# Antibody Fv design against a Myxococcales dodecin domain-containing protein

Target, the dodecin domain-containing protein from a Myxococcales bacterium (residues unprefixed): MNAALNCIEISGESDSSFEDAIRAGISRAVDTIHGIEEAWLENQQLLIHEGKVSGFRVTMKLSVAS

Starting Fv (heavy chain H:, light chain L:, each numbered sequentially): VH: QVQLVQSGAEVKKPGSSVKVSCKASGGSIKYFTISWVRQAPGQGLEWMGWIKPLVGRTNYAQKFQGRVIITADESSNTAYMELNSLKSEDTAVYYCAKREIEIDMERRRIRIIPLAIWGQGTMVTVSS VL: DIVLTQTPLSLPVSLGDQASISCRSSQSLLHSNGNNYLHWYLQKPGQSPKLLIYKASNRYSGVPDRFSGSGSGTDFTLKISRVEAEDLGVYFCSQEDASRPITFGAGTKLELK

This is the structural model for those sequences.
Amino acid sequence: MNAALNCIEISGESDSSFEDAIRAGISRAVDTIHGIEEAWLENQQLLIHEGKVSGFRVTMKLSVAS
Amino acid sequence: QVQLVQSGAEVKKPGSSVKVSCKASGGSIKYFTISWVRQAPGQGLEWMGWIKPLVGRTNYAQKFQGRVIITADESSNTAYMELNSLKSEDTAVYYCAKREIEIDMERRRIRIIPLAIWGQGTMVTVSS
Amino acid sequence: DIVLTQTPLSLPVSLGDQASISCRSSQSLLHSNGNNYLHWYLQKPGQSPKLLIYKASNRYSGVPDRFSGSGSGTDFTLKISRVEAEDLGVYFCSQEDASRPITFGAGTKLELK
Repeated sequence: MNAALNCIEISGESDSSFEDAIRAGISRAVDTIHGIEEAWLENQQLLIHEGKVSGFRVTMKLSVAS
Repeated sequence: QVQLVQSGAEVKKPGSSVKVSCKASGGSIKYFTISWVRQAPGQGLEWMGWIKPLVGRTNYAQKFQGRVIITADESSNTAYMELNSLKSEDTAVYYCAKREIEIDMERRRIRIIPLAIWGQGTMVTVSS
Repeated sequence: DIVLTQTPLSLPVSLGDQASISCRSSQSLLHSNGNNYLHWYLQKPGQSPKLLIYKASNRYSGVPDRFSGSGSGTDFTLKISRVEAEDLGVYFCSQEDASRPITFGAGTKLELK
């Protein structure tokens, strides 16, 4: 529920899993964005190279209390 | 679930060094922030520092600057805390701990929880 | 560094009592986002600390509703409405917001009188 909140879009990537991609994105975001309360997973994307899964990418919307 | 399992108890002499390991499971340590916290017998908790392996950064409490080295090895999924020039005052239980990133894939919701995941602790005794 | 002062340092109780533990911070822990970055832990003998309350008033998953946190800025309180035997141990407040060194209060020992 974020009808009145500021939303910031971030991404994350991992060669292991979508959960690790989420952790990567959040880990970097908390270094520069204070007040992150929740994030919502917007998109999940498999990265494919030479017919094989090579990575995992996510995009997330961050809820930042104003 | 992410779990942190630490190496066993150690007995050390003054002037020596100790290196405590913290093996992660249920996620890749590359993406974690691992903090080290110690507790002398009968005393409170004292933060020593953290490592962020993804960006290769460490941050040490001023008290431990110059004596502590925190590292991570992605291939073994293990973090390490090394404390040099040990003194009797360094006798303590040493913990690794991390924030929890609560991920609910079905609700597509992520929440950031402070230090919620703790290792079992490693007793380090420094005595002559 | 932010200093956290807990009172009392020892709190003797009977089972079923209400207990109240105070934590005072040397600097405001209230951020512009409206959150207070003050957290509470319980450590039972021989165990690692366990998170109880985060951001002053939010119960962590699995924590019974007899635990509640309140306060803002520099003054914070943890309350236990009816102490049970499993609640005995040492309570720590902590401040953590990812941008400053983490600090802890000295602890409050909740023990049977």

All structures and outcomes here are computed, and no statement about binding rests on an experiment.

## Step 1: H:I110Y

H:I110Y ranks far lower than the starting design, the initial reference. In CDR-H3, H:I110 packs against target helix residues I22 and I26 and strand residues A39, W40, L41 and M60, and its backbone hydrogen-bonds to A39. The tyrosine variant yields no reliable pose, probably because this hydrophobic site cannot accommodate a bulky ring with a polar tip.

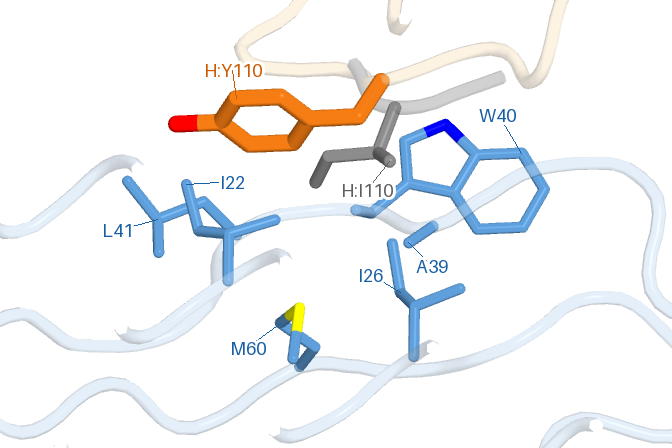
H:I110Y with target I22, I26, A39, W40, L41 and M60, showing the old side chain in gray, the new one in orange and target residues in blue. In every panel, a dashed line is a polar contact in that particular model; only those that persist from model to model count as bonds in the text.

## Step 2: H:G27E, H:I103F, L:Y37S

With H:G27E, H:I103F and L:Y37S, the ranking is about level with the reference, which stays. The glutamate gives CDR-H1 a new salt bridge to R23. In CDR-H3, however, phenylalanine reaches only I22, where isoleucine also covered E19 and R23. L:37 is marginal with either side chain. New hydrogen bonds form elsewhere to the E37 and A65 backbones, so gains and losses may cancel.

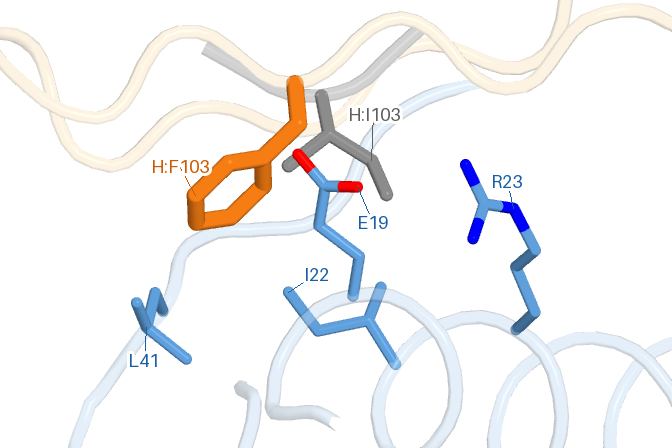
H:I103F with target E19, I22, R23 and L41.

## Step 3: H:L54M, H:R99N, H:R108W

Combining H:L54M, H:R99N and H:R108W weakens the modelled interaction. Methionine extends the CDR-H2 contact from A24 to S27 and R28, while asparagine loses a faint touch on V30. Tryptophan keeps the backbone pairing with L41 and packs on L41 and E42, but lacks arginine's additional hydrogen bonds to their backbone. That loss is a plausible cause, though it is not isolated.

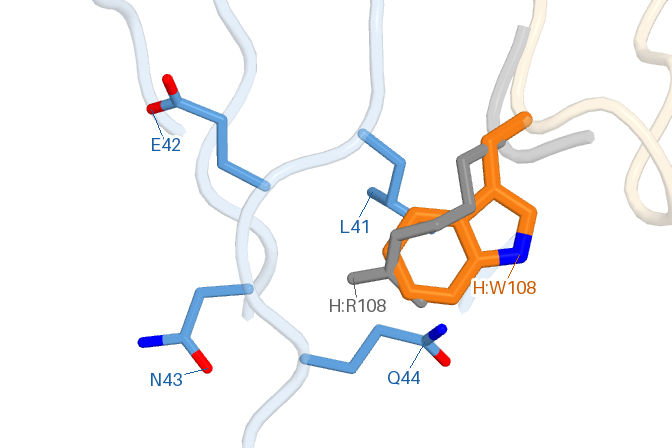
H:R108W with target L41, E42, N43 and Q44.

## Step 4: H:R109D

On its own, H:R109D ranks worse than the reference. The CDR-H3 arginine only grazes E38, A39 and W40, and aspartate grazes just the latter two. Packing of H:R111 on E38 and of H:K52 on D31 also disappears. A negative charge beside the acidic target strand may unsettle the loop.

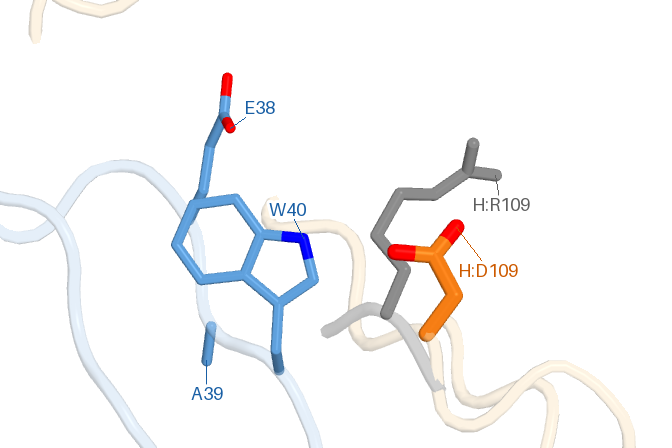
H:R109D with target E38, A39 and W40.

## Step 5: H:R109G

H:R109G is predicted to be harmless, though no improvement, and is not kept. Like aspartate, glycine sits loosely by A39 and W40. H:I110 loses L41, while H:I112 and L:K55 gain contacts with E37. Since the side chain is dispensable, the penalty in step 4 more likely comes from adding an acid than from removing arginine.

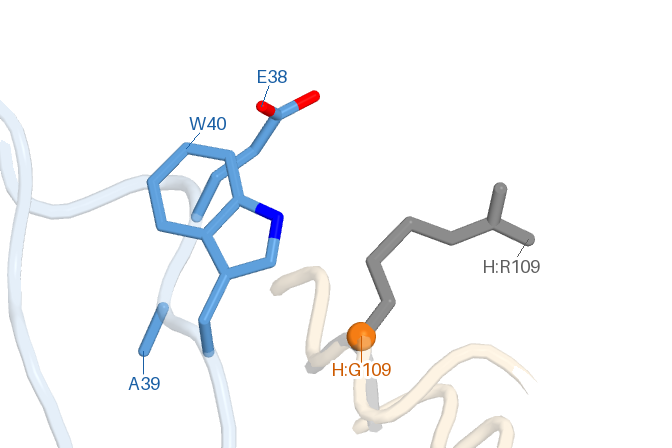
H:R109G with target E38, A39 and W40.

## Step 6: H:R57Y, H:I112K, L:S32H

The design carrying H:R57Y, H:I112K and L:S32H ranks lower. Tyrosine gives up the CDR-H2 salt bridge to D31, and L:32 remains barely in reach of S66. At H:112, lysine trades packing on I26 and I36 for hydrogen bonds to the I36 and E37 backbones and a salt bridge to E37. H:K98 also ends up near the like-charged R23. The new polar contacts may not repay the lost hydrophobic ones, but the blame cannot be assigned to a single change.

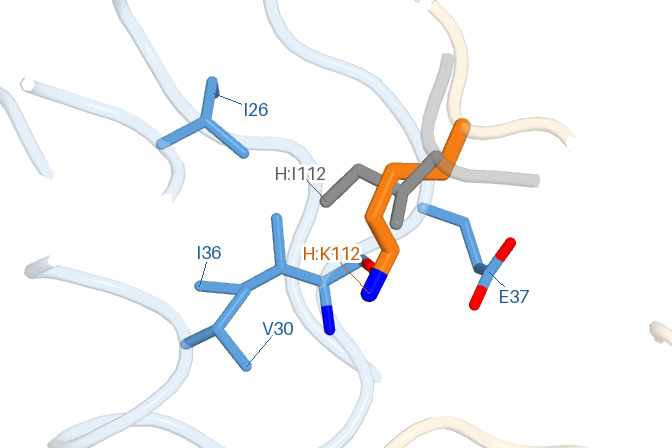
H:I112K with target I26, V30, I36 and E37.

## Step 7: H:Y31H, H:K52Y, H:L54W

H:Y31H, H:K52Y and H:L54W together are predicted to be tolerated, leaving the reference in place. Histidine drops tyrosine's contacts with S14, D20 and R23, but retains A24 and makes a backbone hydrogen bond to S27. At H:52, the D31 salt bridge gives way to packing on V30 and D31 and a hydrogen bond to the S27 backbone. Tryptophan loses leucine's contact with A24. The helix face appears to accept alternative sets of contacts.

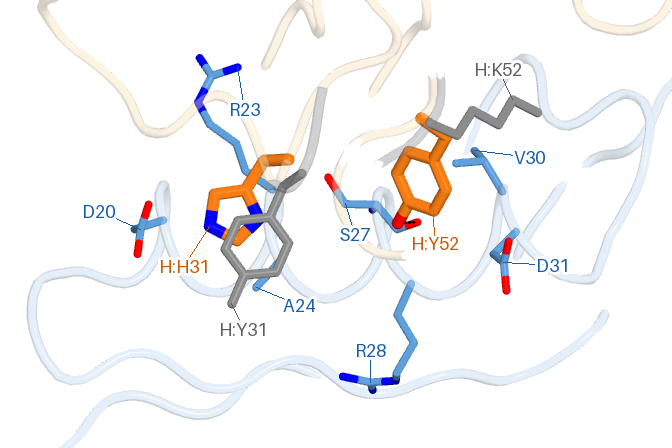
H:Y31H and H:K52Y with target D20, R23, A24, S27, R28, V30 and D31, the old binder overlaid on the new pose.

## Step 8: H:I110R

H:I110R is predicted to be severely damaging. As with tyrosine, no dependable pose emerges to replace the one in which isoleucine sits among I22, I26, A39 and M60. Arginine would bring both length and charge into these nonpolar surroundings. Both results suggest a need for a compact hydrophobic side chain.

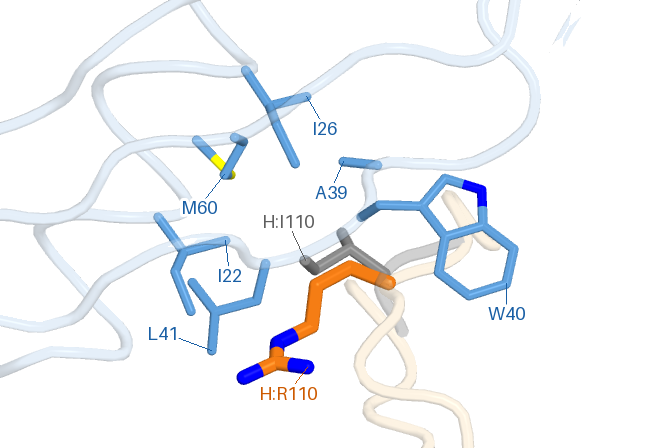
H:I110R with target I22, I26, A39, W40, L41 and M60.

## Step 9: L:A98D

L:A98D ranks higher and becomes the reference. The CDR-L3 alanine has no stable target contact, and aspartate only brushes V30, while H:K52 loses its packing on D31. These contacts do not explain the gain.

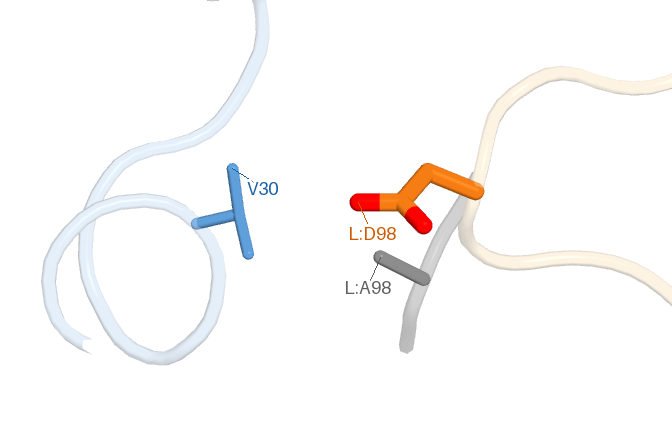
L:A98D with target V30.

## Step 10: H:Y31V, H:V55I, H:R57I

Adding H:Y31V, H:V55I and H:R57I leaves the ranking essentially unchanged, so none is retained. In this reference, H:Y31 packs on R23 and A24 and has a backbone hydrogen bond to S27. Valine keeps the packing and adds D20, but loses the bond. H:55 rests on D31 either way, while isoleucine at H:57 forfeits the D31 salt bridge. That bridge therefore looks dispensable, at least in this combination.

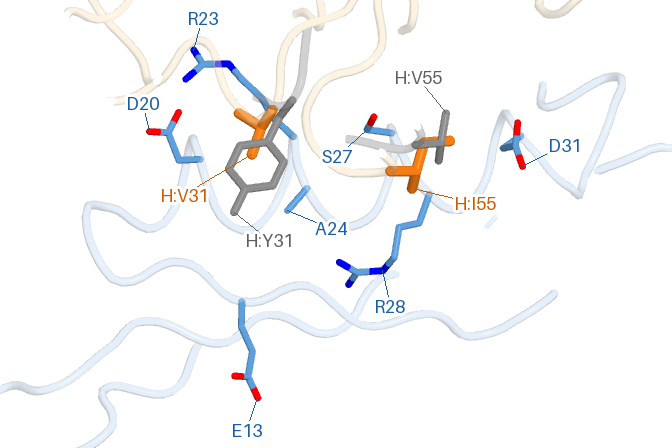
H:Y31V and H:V55I with target E13, D20, R23, A24, S27, R28 and D31.

## Step 11: H:K52R, H:I112L, L:H31Y

With H:K52R, H:I112L and L:H31Y, the modelled interaction gets stronger, and all three carry forward. Lysine had been barely reaching D31, whereas arginine forms a salt bridge with it, packs on V30 and hydrogen-bonds to the V30 backbone. Leucine holds I36 but not I26, and the CDR-L1 tyrosine packs on A65 where histidine only skimmed G35. H:V55 and H:R57 gain packing on the helix, although H:R111 loses its E38 salt bridge. Arginine's reach and broad hydrogen-bonding group may suit the helix end, but the credit belongs to the set.

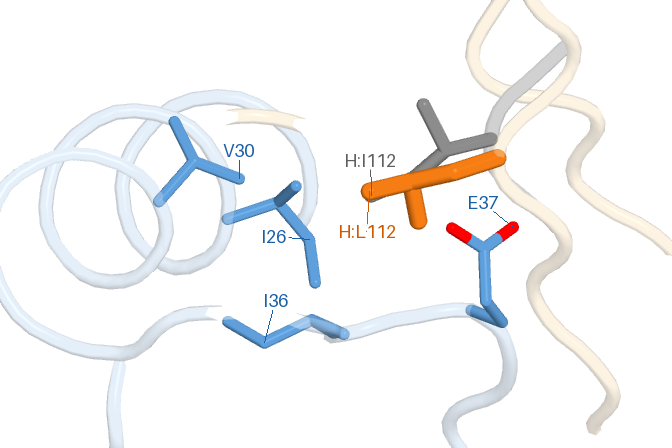
H:I112L with target I26, V30, I36 and E37.

## Step 12: H:R99Y, L:Y37K

The pair H:R99Y and L:Y37K ranks better and forms the new reference. The CDR-H3 tyrosine lightly touches V30, where arginine had no consistent contact. In CDR-L1, lysine gives up tyrosine's hydrogen bond and packing with E37 and merely approaches G35 and E37. H:R52 gains packing on D31 and H:R111 on E38, while H:I110 loses W40. The direct contacts explain little, though a positive charge near E37 may help.

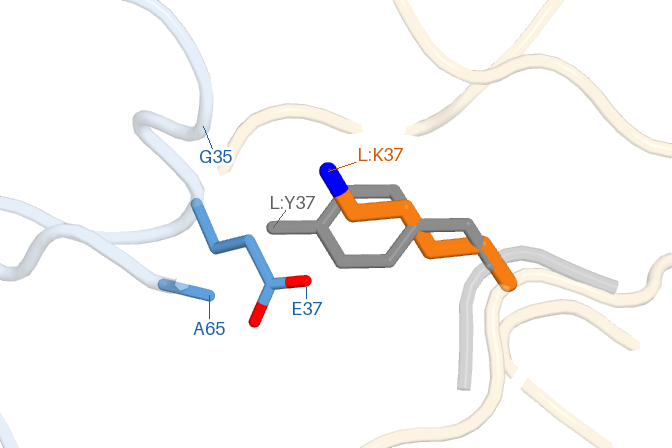
L:Y37K with target G35, E37 and A65.

## Step 13: L:D98S

L:D98S ranks about the same, and aspartate stays. In the current reference, L:D98 packs on H34 and hydrogen-bonds to the G35 backbone, in the target loop after the helix. Serine hardly reaches G35, so neither those contacts nor the negative charge seems essential here.

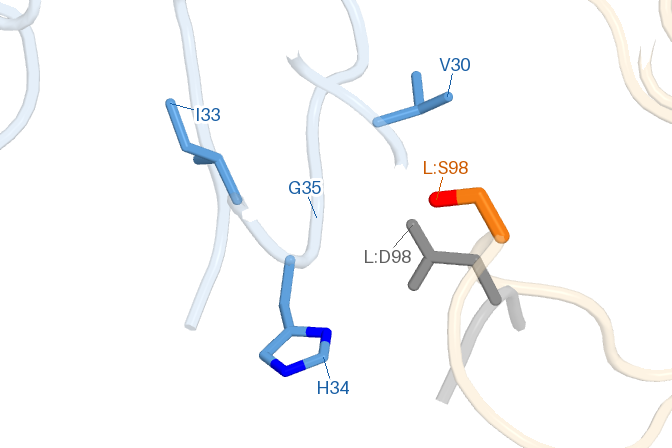
L:D98S with target V30, I33, H34 and G35.

## Step 14: H:I101R, L:N33Q

Together, H:I101R and L:N33Q are predicted to be harmful. In CDR-H3, arginine keeps isoleucine's packing on I26 but loses R23, possibly through charge repulsion. In CDR-L1, the longer glutamine loses asparagine's hydrogen bond to E37 and its packing on A65. Despite some new light-chain contacts, H:Y31, H:R52 and H:I110 each lose contacts too, suggesting a wider shift that either change could cause.

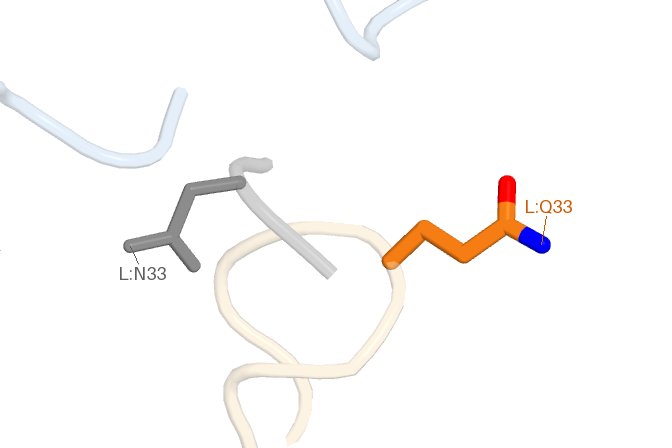
L:N33Q, with the old binder overlaid on the new pose and no target residue near enough to draw.

## Step 15: L:D98T

L:D98T makes no clear difference to the ranking and is not adopted. Like serine, threonine lets go of H34 and only skims G35. Neighbouring L:S99 picks up a hydrogen bond to H34 and L:Y31 packs on A65, which may compensate. Each small polar residue tried at this position performs similarly.

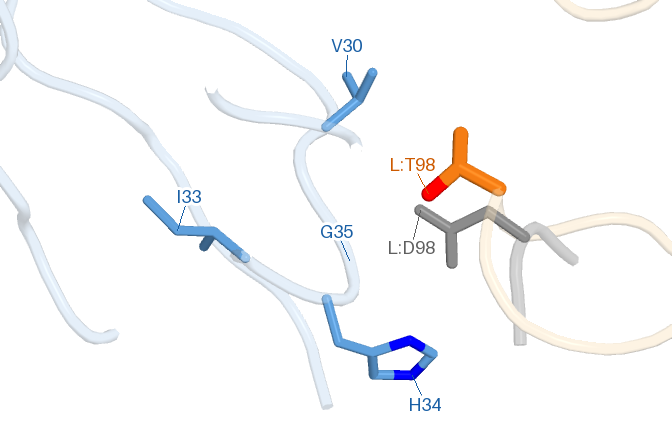
L:D98T with target V30, I33, H34 and G35.

## The resulting design

The best design is the reference from step 12, carrying H:K52R, H:R99Y, H:I112L, L:H31Y, L:Y37K and L:A98D. It ranks far higher than the start, and its predicted interface is confident.

Final sequence: VH: QVQLVQSGAEVKKPGSSVKVSCKASGGSIKYFTISWVRQAPGQGLEWMGWIRPLVGRTNYAQKFQGRVIITADESSNTAYMELNSLKSEDTAVYYCAKYEIEIDMERRRIRLIPLAIWGQGTMVTVSS VL: DIVLTQTPLSLPVSLGDQASISCRSSQSLLYSNGNNKLHWYLQKPGQSPKLLIYKASNRYSGVPDRFSGSGSGTDFTLKISRVEAEDLGVYFCSQEDDSRPITFGAGTKLELK

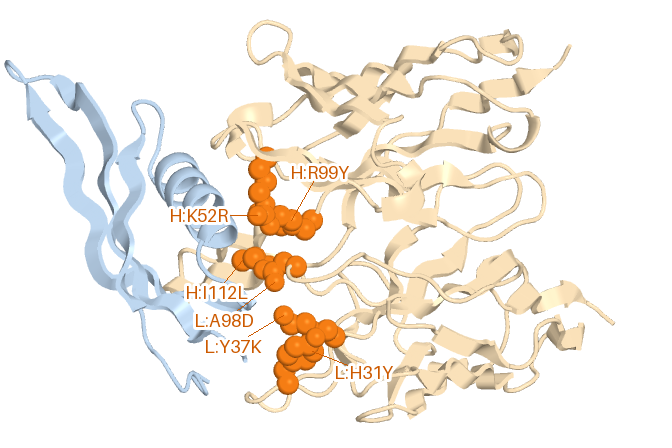
The whole final complex, with the target in pale blue, the binder in pale orange and side chains that differ from the start as orange spheres.

## What this target wants from a binder

The predictions favor a CDR-H3 that lays aliphatic side chains between the target's helix and strand. The clearest preference is isoleucine at H:110, against I22, I26, A39 and M60. Around it, H:I101 and H:I103 cover the helix near R23, H:M105 meets I22 and L41, and leucine or isoleucine at H:112 covers I36. Backbone hydrogen bonds from H:108, H:110 and H:112 pair with L41, A39 and E37.

At the edges, the models favor basic or polar partners for the target's acids: H:R52 at D31, H:R111 at E38, and L:N33 and L:N35 at E37. A small polar residue suits L:98, near H34 and G35. H:31, H:54 and H:57 appear more adaptable.

The predictions argue most strongly against tyrosine or arginine at H:110, and also against aspartate at H:109. Positive charges at H:101 or H:112, tryptophan at H:108 and glutamine at L:33 deserve caution, although each ranks lower only alongside other changes.